# Reading an antibody interface on a BRCT domain-containing protein

Target, BRCT domain-containing protein from Agaricales: MYLHFGGYKCTPEQIHALFKARGVELVEGWYTVLANRYLSKENLKARLRSYDYEGHHCFLIVTHKTTTDDSIPSRRGVSFEENDHARSIKAEMGLQDVEFVTTAVYV

Starting antibody, VH and VL, each chain numbered sequentially: VH: QVQLQESGPGLVKPSETLSLTCTVSGGSILRLEYHLGWIRQPPGKGLEWIGSIDYRRYPSYNPSLKSRVTISVDTSKNQFSLKMNSMTAADTAVYYCARGQEIDLFDDDEIDTPAFRYWGQGTLVTVSS VL: QSALTQPPSVSGAPGQRVAISCTGSSANSIEDFGVHWYQQLPRTAPKLLIYGTKYRPSGVPDRFSGSQSGTSASLVITGLQPEDEADYFCQSGSIPLYAEVFGTGTKVTVL

This is the structural model for those sequences.
Amino acid sequence: MYLHFGGYKCTPEQIHALFKARGVELVEGWYTVLANRYLSKENLKARLRSYDYEGHHCFLIVTHKTTTDDSIPSRRGVSFEENDHARSIKAEMGLQDVEFVTTAVYV
Amino acid sequence: QVQLQESGPGLVKPSETLSLTCTVSGGSILRLEYHLGWIRQPPGKGLEWIGSIDYRRYPSYNPSLKSRVTISVDTSKNQFSLKMNSMTAADTAVYYCARGQEIDLFDDDEIDTPAFRYWGQGTLVTVSS
Amino acid sequence: QSALTQPPSVSGAPGQRVAISCTGSSANSIEDFGVHWYQQLPRTAPKLLIYGTKYRPSGVPDRFSGSQSGTSASLVITGLQPEDEADYFCQSGSIPLYAEVFGTGTKVTVL
């Protein structure tokens, strides 16, 4: 099964500053857990996950997710578009100079 | 196929340091979603999480053990290790290494933590004089 | 001790249904977390049986199912088979501890 994600690519510095400004102290090894607890508590329909961009550790603020089945031809070219929901998250979180990307993980 | 294998001494004297190594074959040890963990089980008892280390090499430890545990990674050998100081008879257990994976399933709105999908066979460590 | 509470044992005849509970405490609430389940056959390493409360890894029969309600999670085995006789452990995270926490374990006996 493939998980497909669409969302905003962020540097670790952007994520640290973002959550610190909102009173969330991110603890090493627990960044995504702490961030996602905050996002759920605030009823924001987005999730934080780790993202590797060309060998560099980044984060993805996920606004789109879908799955594809192994037994069906993969949805090669699964691509999410930045929509009104994603733009709402971008505005609410105050994201600047971020790229909207699509990625996949096999599980 | 991903396989994990513990190696190290089966017998440790009281007050000495346990040193165990887990060798991973058939897969990588450092990916974004992977957590490399050590779990122990005293004979006839339950499972106890000792600690884990993530892809950035940041460790998390069981608070009751934190003062005497170190987990480290050697990517050149595709290995990760456990050191536990000041061993006592209460530390006699089967020690497992495991590789965990975070799976973010947005549908349930739950906070995910690593699920340990791959386990070594375990190695018995006895602490005895 | 930071362990999730499970019954020490449950039993059933072949073909019956058994359920195993996994309950957190105020210090180790599972309400915010997905719960993982492991099967441990005698003298073997644990095997991941259920992850994220209800999802089965490839190769796990669909007679194993999981759910969560509030502070308690449940593993259900329907159509109980002799090979299901094993120890079962739940696992969840803990924010106050920054730790992974296992349940106390449940022995399933097939009569």

Every structure, contact and effect on binding described here is computed by a structure prediction model; these are plausible estimates, and nothing has been measured.

## 1. VH S60→I + VL I95→W + VL A99→I

What happens when three positions around the target's W30 all gain bulk? In CDR-H2, VH S60 hydrogen-bonds to W30. In CDR-L3, VL I95 packs against V33, L34 and R37, while VL A99 only grazes W30.

Result: the candidate is expected to hurt binding badly, and the working design stays as it was. The model cannot place this variant reliably, so there are no new contacts to read. One possible reason is crowding, since tryptophan is much larger than the isoleucine it replaces.

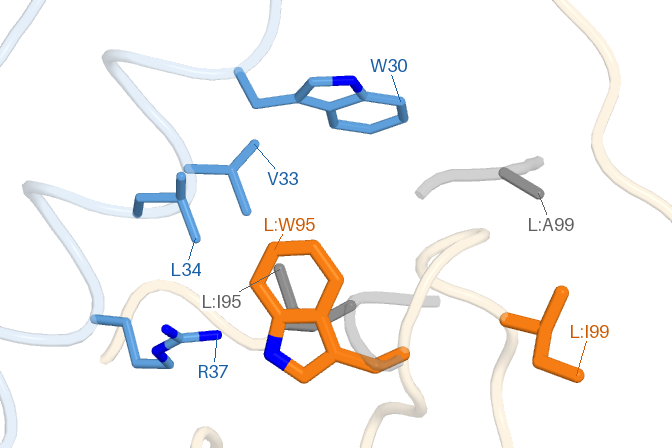
VL I95→W and A99→I near target residues W30, V33, L34 and R37, with old side chains gray, new ones orange and target residues blue. The close-ups each come from a single predicted structure, whose polar contacts are dashed; the description keeps to bonds found in a majority of the models.

## 2. VH Y58→N + VH F106→Q + VL I95→Y

Can polar groups take over from two aromatic rings while a ring replaces an isoleucine? VH Y58, in CDR-H2, lies against the target's E28. VH F106, in CDR-H3, covers part of K65. VL I95 has the same V33, L34 and R37 contacts as before.

Result: predicted affinity is lower, so the working design is kept. The variant's placement is too uncertain to show what replaces the old contacts. Asparagine and glutamine lack the broad aromatic faces of the residues they replace, which may be part of the loss.

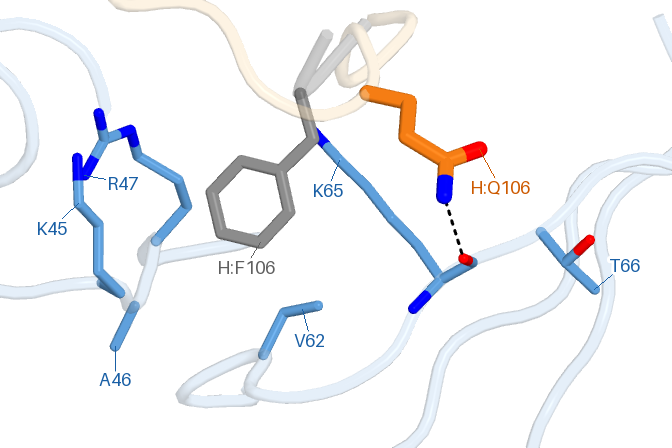
VH F106→Q near target residues K45, A46, R47, V62, K65 and T66.

## 3. VH L32→Y + VH D104→M + VH I111→S

How much depends on the greasy side chains of VH? L32, in CDR-H1, packs against the target's S50 and Y51. In CDR-H3, I111 packs against V33 and R37, and D104 makes only slight contact with L3, F5 and K65.

Result: the candidate is expected to hurt, and the working design does not change. No trustworthy arrangement emerges for the new side chains. Serine is small and polar, so it probably cannot fill isoleucine's place beside V33, though the trial does not separate the three mutations.

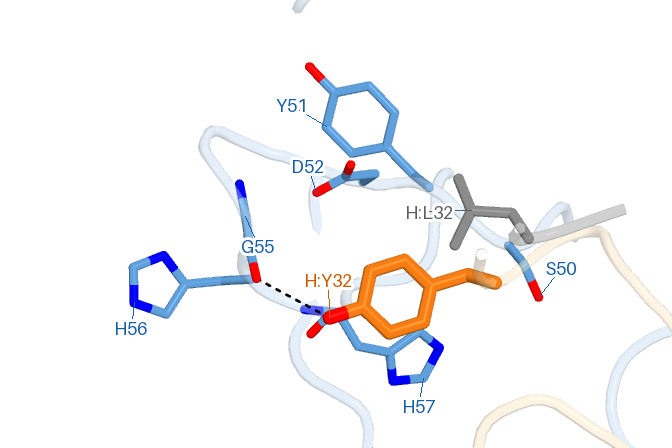
VH L32→Y near target residues S50, Y51, D52, G55, H56 and H57.

## 4. VH Y58→R + VH I111→M + VL Y98→W

Would a positive charge facing the target's E28 help, alongside two larger or longer hydrophobic groups? VH Y58 packs on E28, and VH I111 on V33 and R37. VL Y98, in CDR-L3, nestles among V27, W30 and L34.

Result: predicted affinity is much lower, and the working design stands. The pose is again unreliable, so whether the arginine ever meets E28 is unknown. Tryptophan may simply be too large for the space tyrosine occupies.

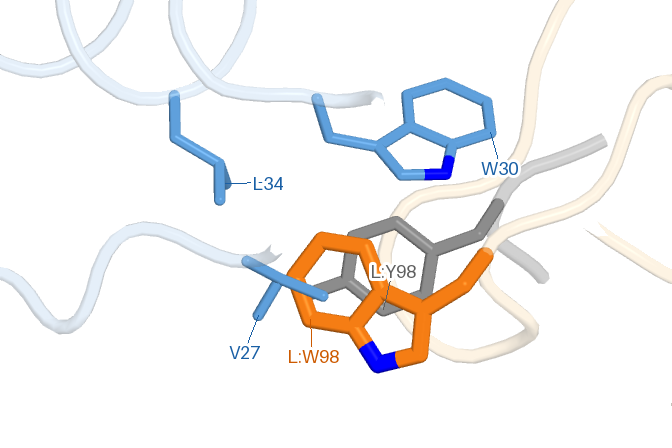
VL Y98→W near target residues V27, W30 and L34.

## 5. VH F106→Y + VH D107→L + VL F33→P

What if one ring gains a hydroxyl, a loop acid turns hydrophobic and another ring disappears? VH F106 packs on the target's K65, its CDR-H3 neighbor D107 has no steady contact, and VL F33, in CDR-L1, packs on V33.

Result: a large loss is predicted, and the working design remains in place. New contacts cannot be assigned with any confidence. Proline offers no aromatic surface to V33 and stiffens the loop, which is one likely contributor among three.

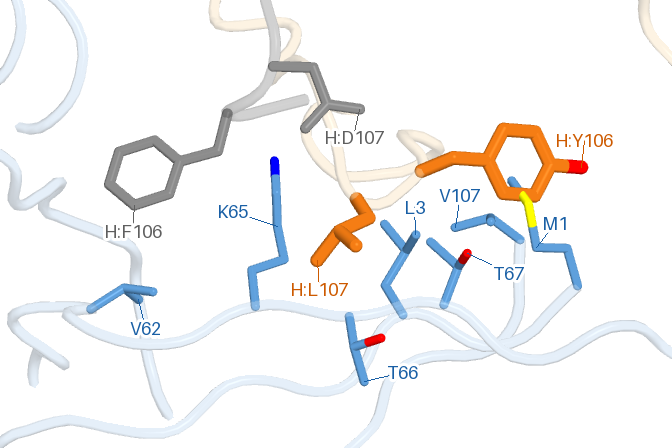
VH F106→Y and D107→L, with the variant laid onto the earlier design's pose, near target residues M1, L3, V62, K65, T66, T67 and V107.

## 6. VH L32→Q + VH S60→L + VL I95→V

Can the interface accept a polar residue in CDR-H1, a greasy one in CDR-H2 and a slightly smaller one in CDR-L3? VH L32 packs on the target's S50 and Y51, VH S60 hydrogen-bonds to W30, and VL I95 packs on V33, L34 and R37.

Result: the candidate is expected to hurt severely, leaving the working design untouched. Its geometry is unresolved. Glutamine gives up hydrophobic surface at position 32, a plausible but unisolated cause.

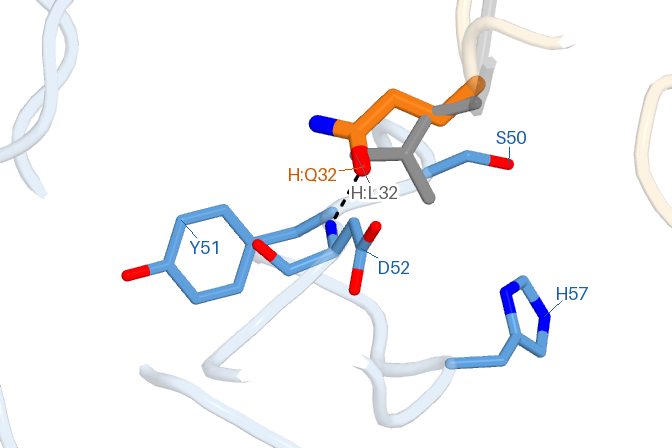
VH L32→Q near target residues S50, Y51, D52 and H57.

## 7. VH E33→Y + VH D112→A + VH T113→V

Do two acids and a threonine matter where they do little? VH E33, in CDR-H1, brushes the target's V105. In CDR-H3, D112 brushes V33 and T113 has no steady contact.

Result: predicted affinity is much higher, and all three mutations enter the working design. The Y33 side chain hydrogen-bonds to the backbone of S50 and packs on S50 and V105. V113 now packs on W30, as does VL I95, while A112 still only brushes V33. VH Y55 loses its packing on H57. Tyrosine probably suits this spot because it combines a ring with a polar hydroxyl, but the gain belongs to the trio.

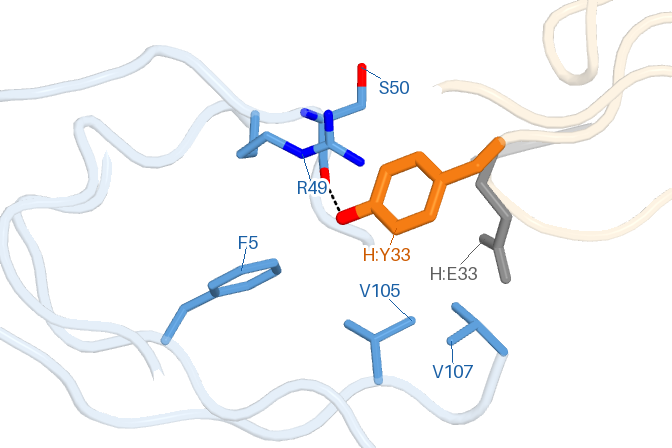
VH E33→Y near target residues F5, R49, S50, V105 and V107.

## 8. VH D109→N + VL G34→A

Can an acid near an arginine give up its charge? VH D109, in CDR-H3, formed a salt bridge with the target's R47 in the starting model, but in the working design it barely reaches that residue. VL G34, in CDR-L1, touches nothing steadily.

Result: the pair is expected to help, and both mutations are carried forward. N109 makes backbone hydrogen bonds to S40 and R47, packs on S40, and adds a side-chain hydrogen bond to R47. A34 still has no contact. Elsewhere, VH D104 now packs on K65 and Y33 hydrogen-bonds to R49, while VH I111 loses V33 and VL I95 loses W30. Asparagine stays polar without a charge, which may let the loop settle here.

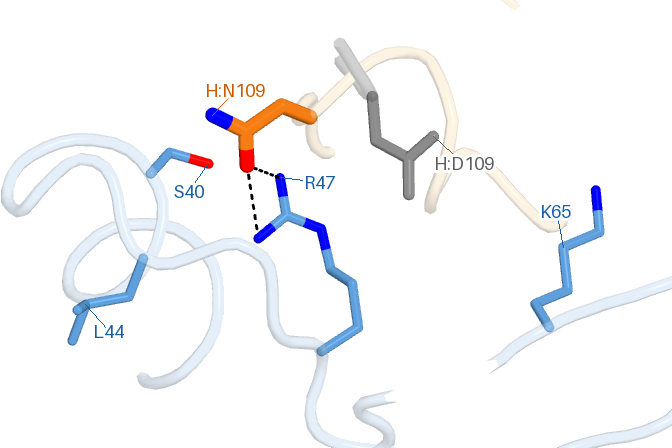
VH D109→N near target residues S40, L44, R47 and K65.

## 9. VL D32→P + VL F33→L

What do these CDR-L1 neighbors contribute? VL D32 packs on the target's R37 and forms a salt bridge with it; VL F33 packs on V33.

Result: predicted affinity is lower, and the working design is retained. P32 and L33 only skim R37 and V33. VL I95 picks up V33, but VH Y33 loses V105 and VH N109 loses its packing on S40. Proline has no charge to pair with arginine, a likely part of the cost.

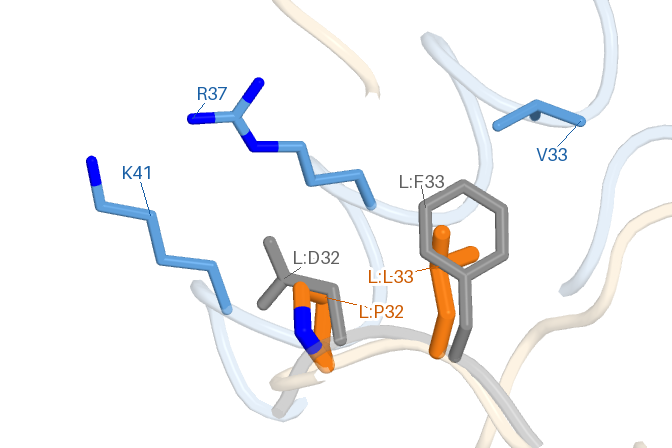
VL D32→P and F33→L near target residues V33, R37 and K41.

## 10. VH I103→E + VH L105→T

Do two hydrophobic CDR-H3 residues at the edge of the contact matter? VH I103 lightly touches the target's R49, and L105 lightly touches R47.

Result: predicted affinity is essentially unchanged, and the working design is not replaced. E103 and T105 touch the same arginines just as lightly. Side chains with so little contact probably have little to lose, and the new acid forms no salt bridge.

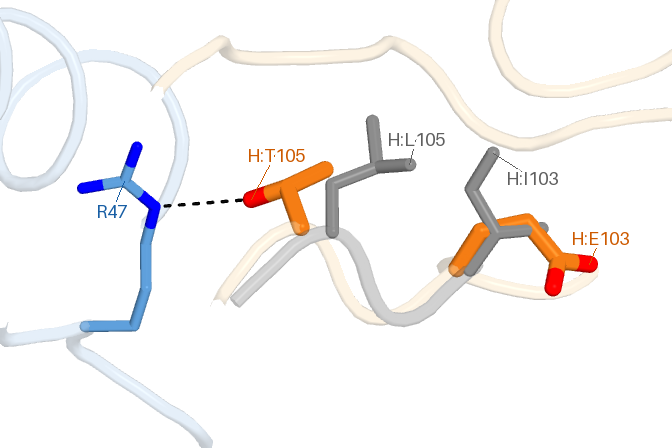
VH L105→T and I103→E near target residue R47.

## 11. VH D54→L + VH I111→Q

Can a polar side chain serve at position 111 while CDR-H2 trades an acid for leucine? VH D54 skims the target's G29. VH I111 packs on N36 and R37.

Result: the candidate is expected to hurt, so the working design holds. Q111 actually touches V33 as well as N36 and R37, and L54 still skims G29, so contacts at the mutated sites do not explain the loss. Farther away, VH Y33 loses its contacts with R49. A polar amide against V33 may be a poor match.

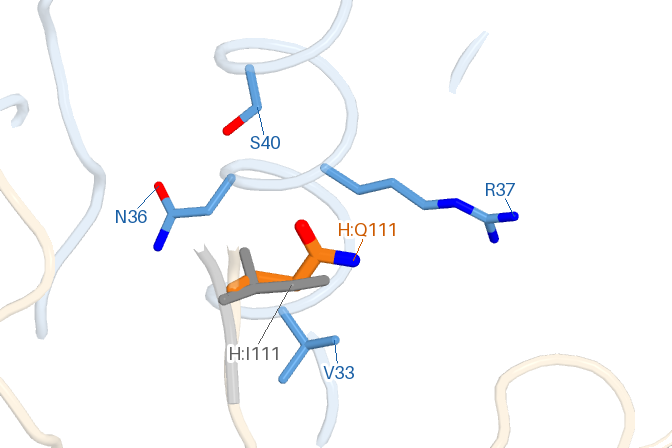
VH I111→Q near target residues V33, N36, R37 and S40.

## 12. VH S28→P + VH I103→V + VL E31→G

What about changes around the rim? VH S28 in CDR-H1 and VL E31 in CDR-L1 have no steady target contact, and VH I103 only skims R49.

Result: no real change is predicted, and the working design stays. None of the three new residues contacts the target steadily. VH F106 loses a backbone hydrogen bond to K45 and N109 its packing on S40, with no visible effect on the overall prediction. These sites are probably too peripheral to matter much.

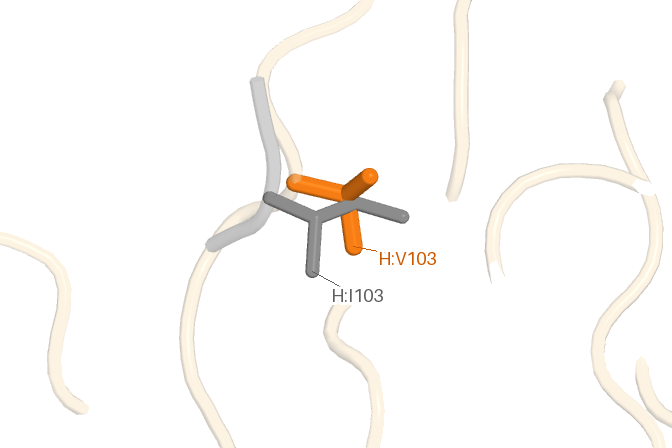
VH I103→V, with no target residue close enough to be drawn.

## 13. VH S60→T + VH D108→E + VH I111→V

Can three conservative swaps shift the balance? VH S60 hydrogen-bonds to the target's W30, D108 in CDR-H3 has no steady contact, and I111 packs on N36 and R37.

Result: predicted affinity is higher, and the three mutations join the working design. T60 gives up the W30 hydrogen bond but packs on G29. E108 gains a backbone hydrogen bond to R47, and V111 packs on V33, N36 and R37. VH Y55 exchanges its S50 contacts for a hydrogen bond to H57. Valine keeps position 111 hydrophobic in a smaller form, which may suit V33, though credit is shared.

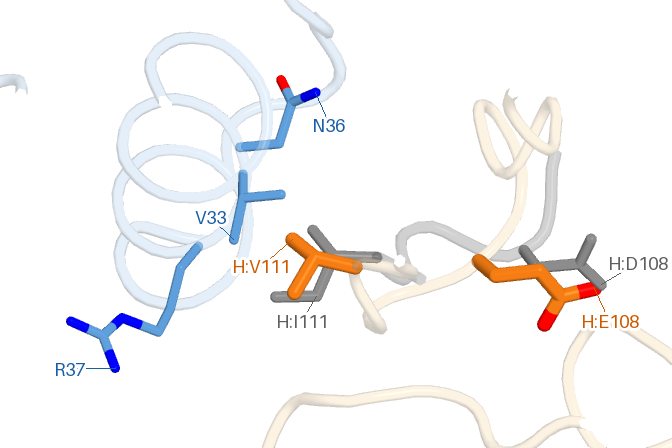
VH I111→V and D108→E near target residues V33, N36 and R37.

## 14. VH L32→Q + VH N109→T + VL Y98→L

Does glutamine at position 32 fare differently in this altered setting? VH L32 now packs on the target's S50, Y51 and V105. VH N109 makes a backbone hydrogen bond to S40, and VL Y98 packs on V27, W30 and L34.

Result: the candidate is expected to hurt, and the working design is unchanged. The Q32 side chain hydrogen-bonds to the backbone of S50 but loses Y51. T109 keeps the S40 bond, and L98 loses L34. Leucine lacks tyrosine's ring, which may account for some of the drop.

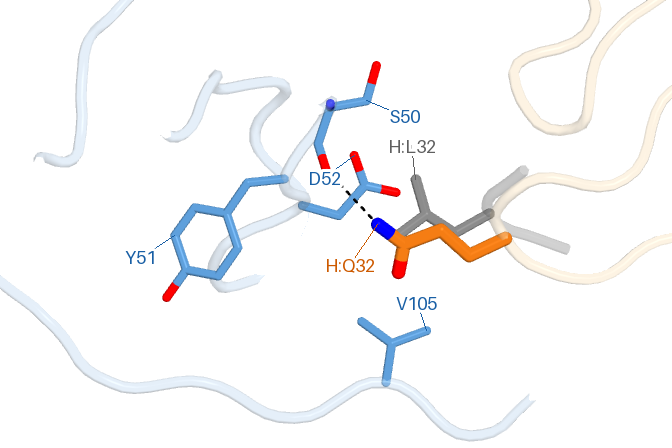
VH L32→Q near target residues S50, Y51, D52 and V105.

## 15. VH L32→F + VH L105→T + VL D32→E

Can larger or longer relatives stand in for familiar residues? VH L32 packs on the target's S50, Y51 and V105, VH L105 skims R47, and VL D32 packs on R37 and forms a salt bridge with K41.

Result: predicted affinity is much lower, and the working design is kept. The whole pose shifts. F32 moves to D52, H56 and H57, and VH Y33 loses S50 and R49. E32 forms salt bridges with both R37 and K41, so lost charge pairing is not the explanation. The bulk of phenylalanine may be what displaces CDR-H1, but this remains unisolated.

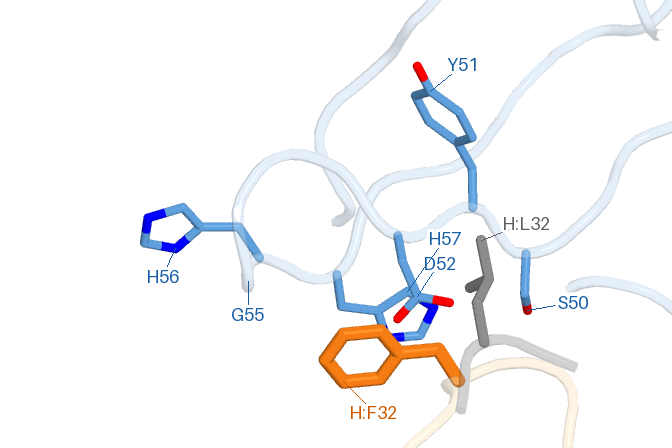
VH L32→F, with the old binder laid onto the new pose, near target residues S50, Y51, D52, G55, H56 and H57.

## What this target wants from a binder

The best design overall is the candidate from trial 13, with a predicted affinity much higher than the starting antibody's: VH: QVQLQESGPGLVKPSETLSLTCTVSGGSILRLYYHLGWIRQPPGKGLEWIGSIDYRRYPTYNPSLKSRVTISVDTSKNQFSLKMNSMTAADTAVYYCARGQEIDLFDENEVAVPAFRYWGQGTLVTVSS VL: QSALTQPPSVSGAPGQRVAISCTGSSANSIEDFAVHWYQQLPRTAPKLLIYGTKYRPSGVPDRFSGSQSGTSASLVITGLQPEDEADYFCQSGSIPLYAEVFGTGTKVTVL

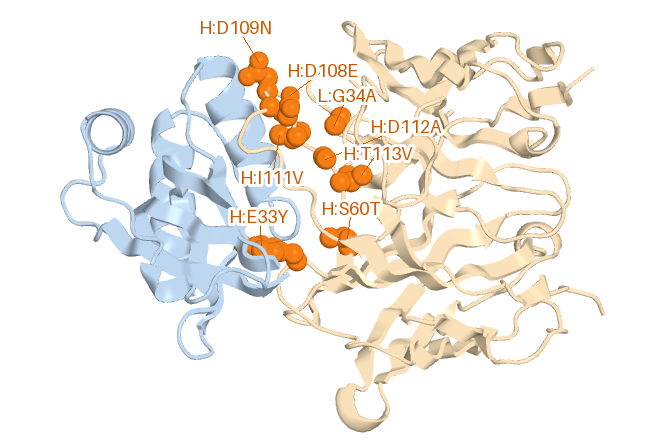
The whole final complex, with the target pale blue, the binder pale orange and side chains that differ from the start shown as orange spheres.

The predictions favor a hydrophobic core around V27, W30, V33 and L34, met by VL F33, I95 and Y98 and by VH V111 and V113. VL I95 looks best left alone: candidates with tryptophan, tyrosine or valine there all fall, though always in company. At VH 111, valine appears in a gain, while serine, methionine and glutamine appear only in losses.

At the S50 edge, the predictions favor leucine at VH 32 and tyrosine at VH 33. Tyrosine, glutamine and phenylalanine at position 32 all accompany losses.

The target's basic residues favor acidic partners in the right places: VL D32 beside R37 and K41, and VH D104 beside R49 and K65. Charge is not a universal answer, since asparagine at VH 109 accompanies a gain near R47. VH R56, never varied, pairs with the acidic E28.

In CDR-H2, threonine at VH 60 looks acceptable, while isoleucine and leucine appear only in poor candidates. VH 28 and 103 and VL 31 look tolerant, offering freedom but little predicted gain. The main things to avoid are extra bulk in the core and polar replacements for its hydrophobic side chains, with the caution that most of these mutations were tested together.